# Reading side-chain changes in a minibinder for NudJ

How does a small protein grip a surface where greasy side chains sit among charges and exposed backbone? This site on the gammaproteobacterial phosphatase NudJ mixes leucine, isoleucine and arginine on its strands with polar groups on its loops. A binder has to cover the former's hydrocarbon while compensating any polar group it cuts off from water.

Target sequence: MPDTTQTTANNRPHATVATIVEREGRYLMVKELRDNRIVYNQPAGHIEGGESLTDAAVRETLEETGWQVRPIAFGGLSLYHAPNGITYLRSTLIAEAIAAKEDAQLDQGIIEAVWLSYEELLELQEQLRSPIVLKVIDDYRLGVRYPLELLYQHR

Starting minibinder, 92 residues: GRIERKIRMFRRQIAQLRRYLAELLRLGDGIPAAAFAAIEAFLPQVHHDYYADSDDPDRYSPAGDPPLTVAQVIEVIRIYIRFLTKEIRRLQ

Co-folded model of the target and the binder:
């Protein structure tokens, strides 16, 4: 019995960003509590009005994990038609970790940030937020990445 | 007003969650099915109340989740106690 108070008016896709941050074979992930389940995702969230995709990636990663990151590549664009009826247009950024902010206050619903190996991600596969979470990491591991210049913002 | 009522509601939920946690830790997998079902039925209300003022569209997950194990419910309860405690501090 999920809480369905979220609006579906117009049923427009939700524009989101997610960020792959890899360091020595480990991936920065967010452990969170949603619908009474513990789930894992990349640092991710909705882009805000007037915000570039790279700024959104940096902002969400800092808010959800306490890590400062620098985007270095575009990891692809995904459509996910979730069972709750929401379509997510999810932009994946690839970023380098710069520094962790000590004593960061994490967003509502965030349990902690963790660095997970690929093997740990496979073990947790049924707890990943969506099928897209592992798919984008699989693509990253195969060398799929695009220049950031692909992302044009008209100001 | 509304903030004080919300704080009182969260405190009541924490007290109930602590009672359920103690019962789960004492009985483990030996907990009677009806008692475990009552605990599971309480969790959606806590979720609803915790996220009541949230505009985060990602607060939900796909429907049709499988039943939780005793160990999973224990972990979820500990997390909610932490989350509700933090939210009370923020509201004060």

All structures and outcomes here come from computation, with nothing measured at the bench. Each round is compared with the parent sequence, the best design so far, and changes carry forward only when they improve on it.

## Round 1: Y60F

If Y60F is made, does predicted binding suffer? No, it holds steady.

In the binder's loop, Y60 rests against target D35 while its backbone hydrogen-bonds to target R129. Phenylalanine keeps only the first contact, so neither the hydroxyl nor that bond seems essential.

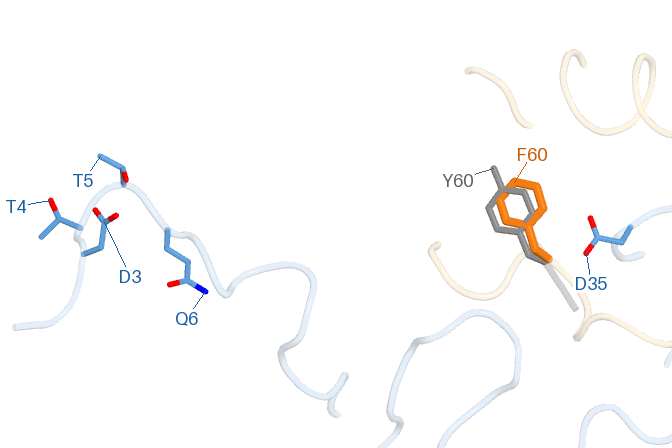
Y60F near target D35, with the old side chain gray, the new one orange and target residues blue. These views use one predicted model apiece and draw its polar contacts as dashes; the text goes by what most predictions agree on, which may be fewer bonds.

## Round 2: H48Y and Y50R

Up, down or flat: modelled binding after H48Y and Y50R? Far down.

Both lie on binder helix 2, where position 48 has no lasting contact before or after. Y50 lies against target Q108 and hydrogen-bonds to it and to the backbone of target G109. Arginine still touches Q108 but loses both bonds, the binder shifts, and its D58 loses a salt bridge to target R129. Y50R is the likelier cause, though it is not isolated.

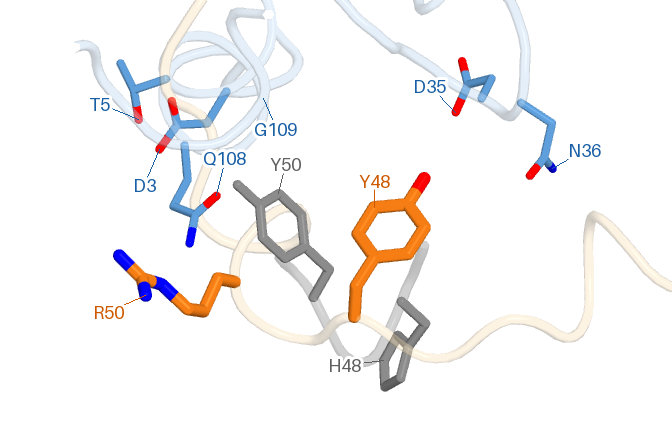
H48Y and Y50R with target D35, N36, Q108 and G109.

## Round 3: Y50S and D65T

Does the variant with Y50S and D65T lose or gain predicted affinity? It loses affinity.

Serine hardly reaches target Q108, and threonine in the binder's loop touches target R37 without aspartate's salt bridge. The binder moves, and its Y51 loses hydrogen bonds to target L33 and R34. Either the missing ring or the missing charge could be responsible.

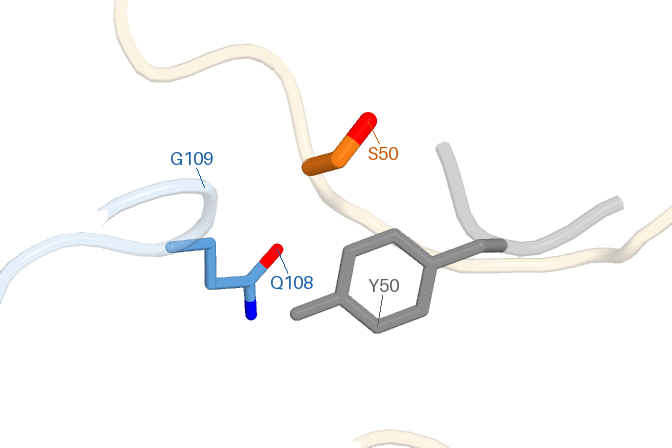
Y50S by target Q108 and G109, with the old binder laid onto the new pose.

## Round 4: P62I and R82M

Do P62I and R82M make a better or worse predicted binder? Neither; it stays comparable.

Loop position 62 lets go of target P83, and position 82 on helix 3 loses its hydrogen bond to the backbone of target I111, a bond methionine's side chain cannot donate. Both contacts appear dispensable.

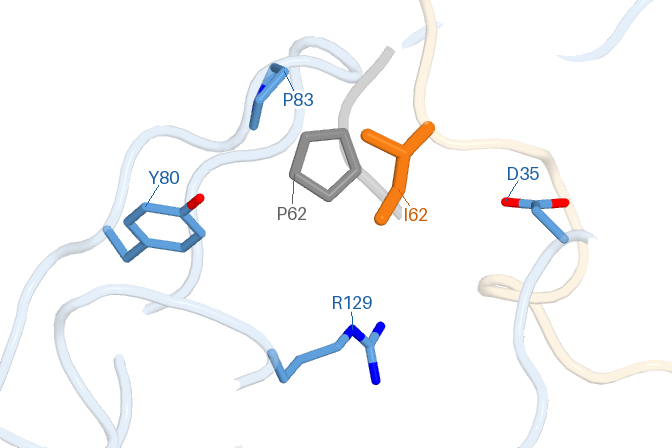
P62I with target D35, Y80, P83 and R129.

## Round 5: Y60M

Does Y60M push computed affinity up or down? Neither direction, it seems.

Methionine preserves both the contact with target D35 and the backbone bond to target R129. This loop position apparently does not need a ring.

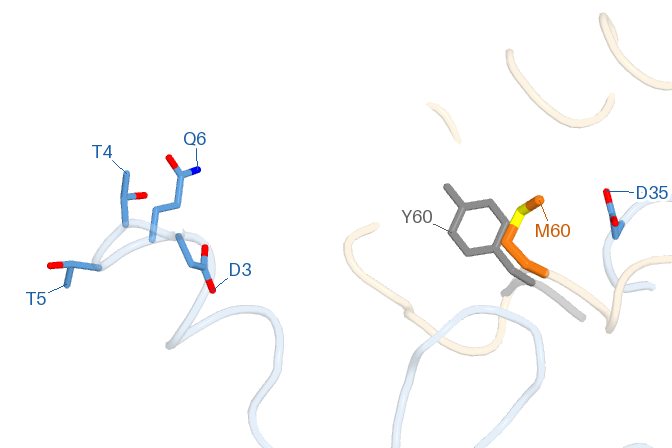
Y60M beside target D35 and D3 through Q6.

## Round 6: H47F and D65L

With H47F and D65L, is binding expected to suffer? No, it stays about level.

On helix 2, phenylalanine still meets target D35 but lacks histidine's hydrogen bond to its backbone. Leucine stays against target R37 without a salt bridge. New loop contacts with target I86 and Y88 may compensate, or these polar links may be worth little in competition with water.

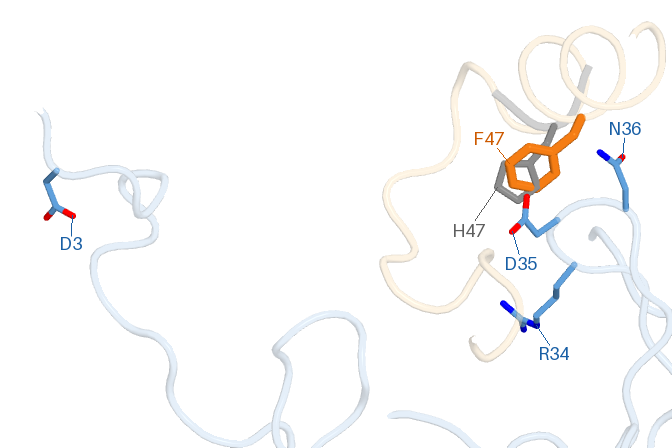
H47F with target R34, D35 and N36.

## Round 7: P62S and I79V

Is predicted binding up, down or flat after P62S and I79V? Up, and both changes enter the parent sequence.

On helix 3, the smaller valine keeps target L33 and I111 but gives up target I38. Serine only grazes target D35, P83 and N84, whereas proline sits against P83. Binder D58 gains contacts with target R34 and Y88, while some hydrogen bonds disappear. A freer loop or a better-seated helix could explain the gain; neither change is tested alone.

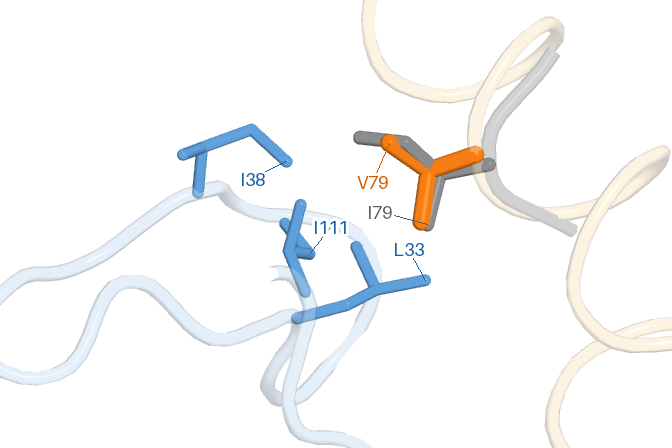
I79V among target L33, I38 and I111.

## Round 8: Y50T

Relative to the new parent sequence, does Y50T gain or lose modelled affinity? It loses affinity.

Threonine retains the backbone hydrogen bond to target Q108, but neither tyrosine's packing there nor its bond to target G109. This single change suggests that the long aromatic side chain matters, consistent with rounds 2 and 3.

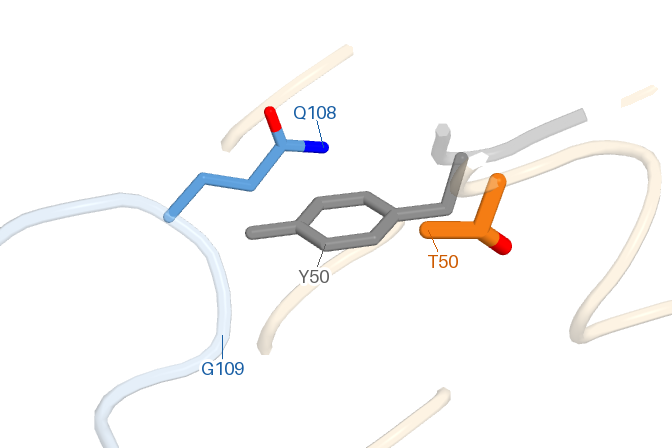
Y50T next to target Q108 and G109.

## Round 9: P66D

Is the binder predicted to be better or worse with P66D? Neither; the two are comparable.

This loop residue bonds to target R37 through its backbone, which aspartate does too. The new charge sits near the like-charged target E126, and binder D65 loses its salt bridge to target R37, but hydrogen bonds regained by helix 2 may offset this.

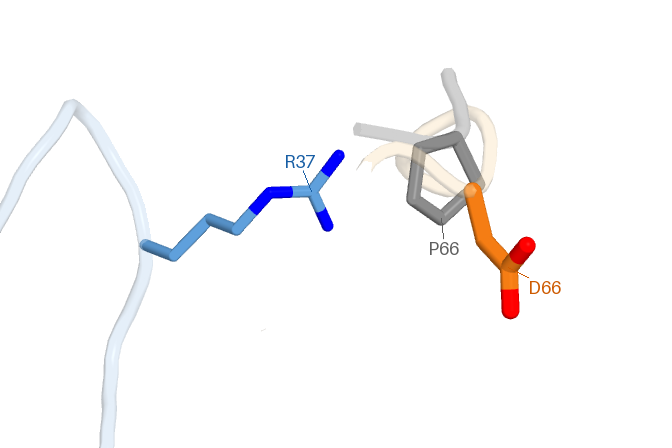
P66D alongside target R37.

## Round 10: Y80K

Which way does Y80K push expected affinity? Down.

On binder helix 3, Y80 covers target L33 and hydrogen-bonds to target N36. Lysine keeps the bond but leaves the leucine, and the binder repositions. A slender, charged chain is probably a poor substitute for a ring over this greasy spot.

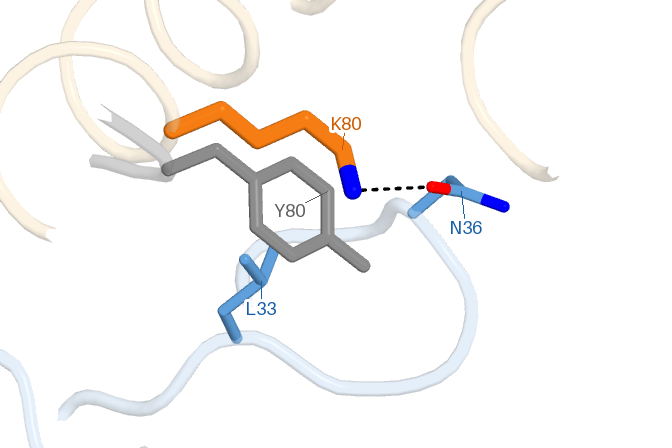
Y80K with target L33 and N36.

## Round 11: V79T and R82S

If V79T and R82S are made, does computed binding suffer? No, it holds.

Threonine, shaped much like valine, keeps target L33 and I111. Serine loses arginine's contacts with target I111, while binder S62 gains a backbone bond to target D35. As in round 4, the arginine looks optional.

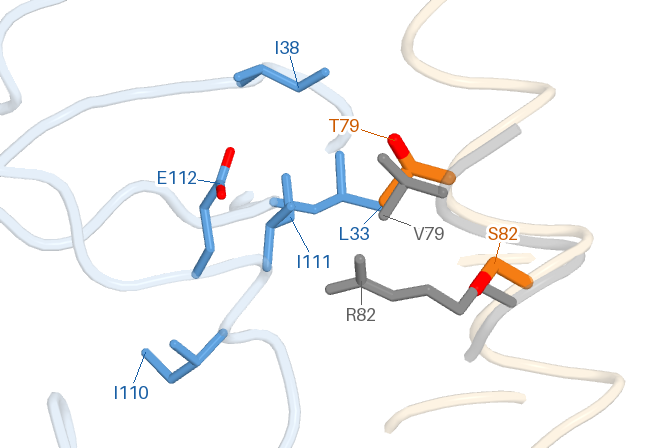
V79T and R82S with target L33, I38, I110, I111 and E112.

## Round 12: Y80W

Up, down or flat: predicted binding after Y80W? Up, so W80 joins the parent sequence.

Tryptophan, like tyrosine, covers target L33 and bonds to target N36. Binder L43 gains a backbone bond to that asparagine, although binder Y50 and Y51 each lose a hydrogen bond. The contacts alone do not explain the gain, but a broader ring may bury the leucine better.

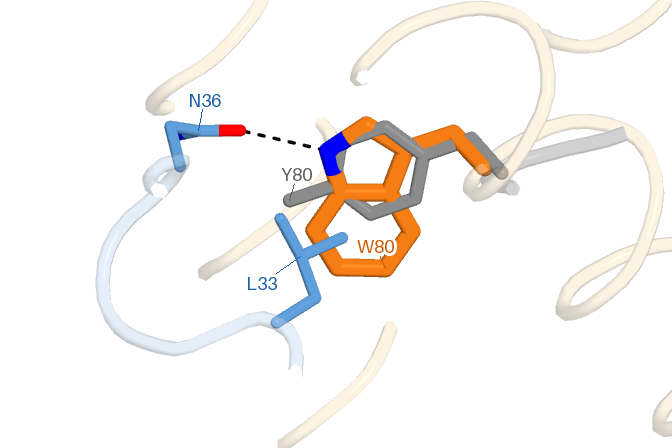
Y80W with target L33 and N36.

## Round 13: H47A and Y50D

Does the variant carrying H47A and Y50D gain or lose computed affinity? It loses affinity.

Binder H47 by now only brushes target D35 and N36, so alanine removes little. Aspartate keeps the backbone bond to target Q108 but not the packing. The binder shifts, and its D58 loses links to target Y88 and R129. Losing tyrosine is again the likelier explanation.

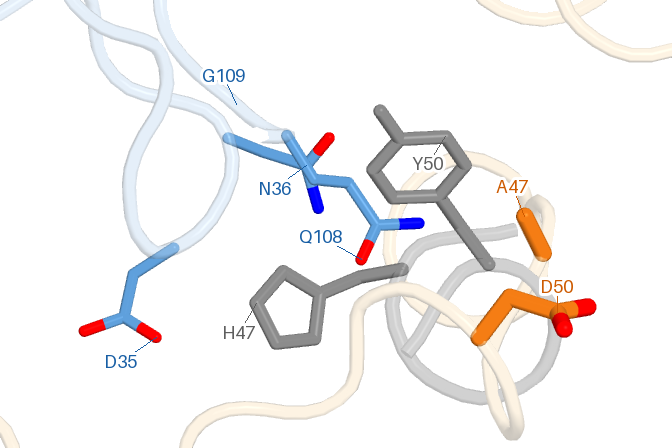
H47A and Y50D with target D35, N36, Q108 and G109.

## Round 14: F83Y

Does F83Y yield a better or worse binder in the model? A worse one.

On helix 3, F83 nestles among target L33, G109, I110 and I111. Tyrosine adds a hydrogen bond to the G109 backbone but loses both isoleucines. Accommodating the hydroxyl seems to cost more hydrophobic contact than the bond repays.

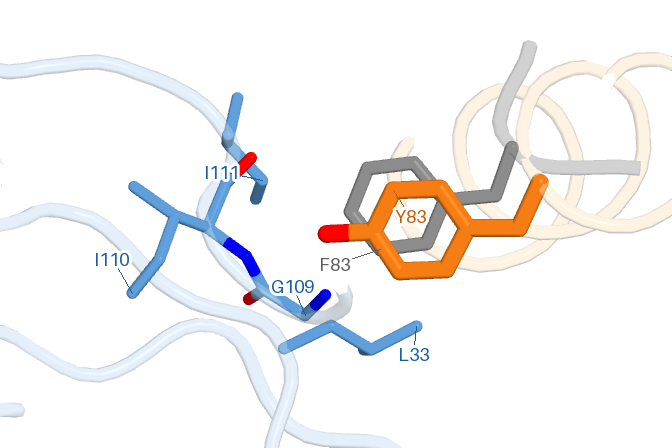
F83Y among target L33, G109, I110 and I111.

## Round 15: P44D and H48D

Do P44D and H48D push predicted affinity up or down? Far up, and both are kept.

On helix 2, P44 scarcely meets target N36, whereas aspartate hydrogen-bonds to it. Position 48 still has no steady partner. Binder Y51 regains its bond to target R34, and binder Y60 settles against target V39 and R129. Removing proline may steady the helix, and negative charge may suit this arginine-rich site, but the two changes cannot be credited separately.

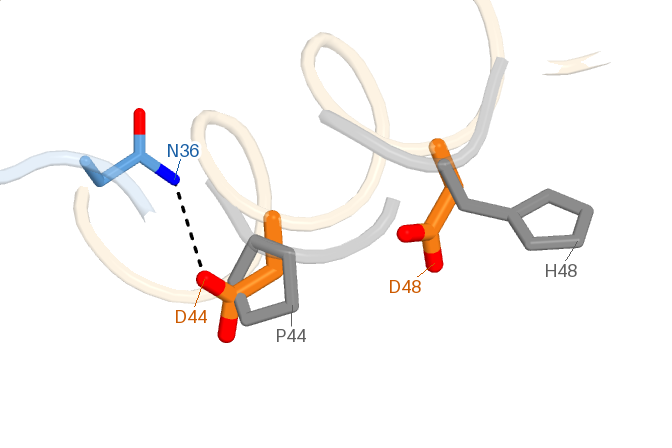
P44D and H48D with target N36.

## The resulting design

The best design combines P44D, H48D, P62S, I79V and Y80W. It is predicted to bind far better than the start, with a confidently modelled interface.

Final sequence: GRIERKIRMFRRQIAQLRRYLAELLRLGDGIPAAAFAAIEAFLDQVHDDYYADSDDPDRYSSAGDPPLTVAQVIEVIRVWIRFLTKEIRRLQ

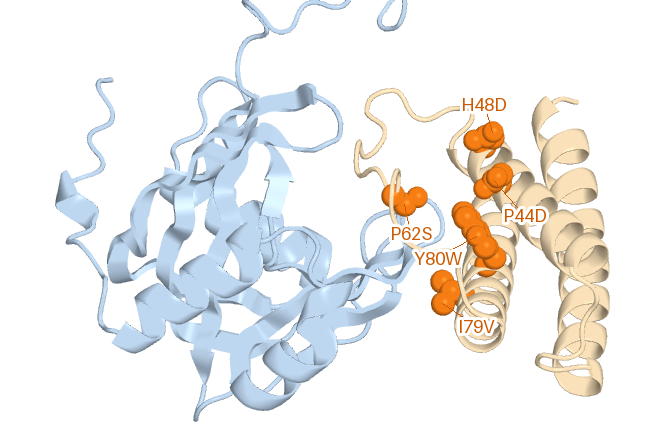
The whole final complex, with the target pale blue, the binder pale orange and side chains that differ from the start as orange spheres.

## What does this target want from a binder?

The predictions favor a hydrophobic face on binder helix 3 over target L33, I38, I110 and I111. It has valine at 76, a compact branched residue at 79, a broad hydrogen-bonding ring such as tryptophan at 80, and phenylalanine at 83. On helix 2, they favor tyrosine at 50 against target Q108, and aspartates at 44 and 48 as a pair, with the first bonding to target N36.

In the binder's modelled loop, D58 bridges to target R34 and R129 and S62 bonds to target D35, though neither is tested alone. Binder positions 47, 60, 65, 66 and 82 appear more forgiving. The predictions argue against replacing the ring at 50 with a small or charged residue, placing lysine at 80, or adding a hydroxyl at 83.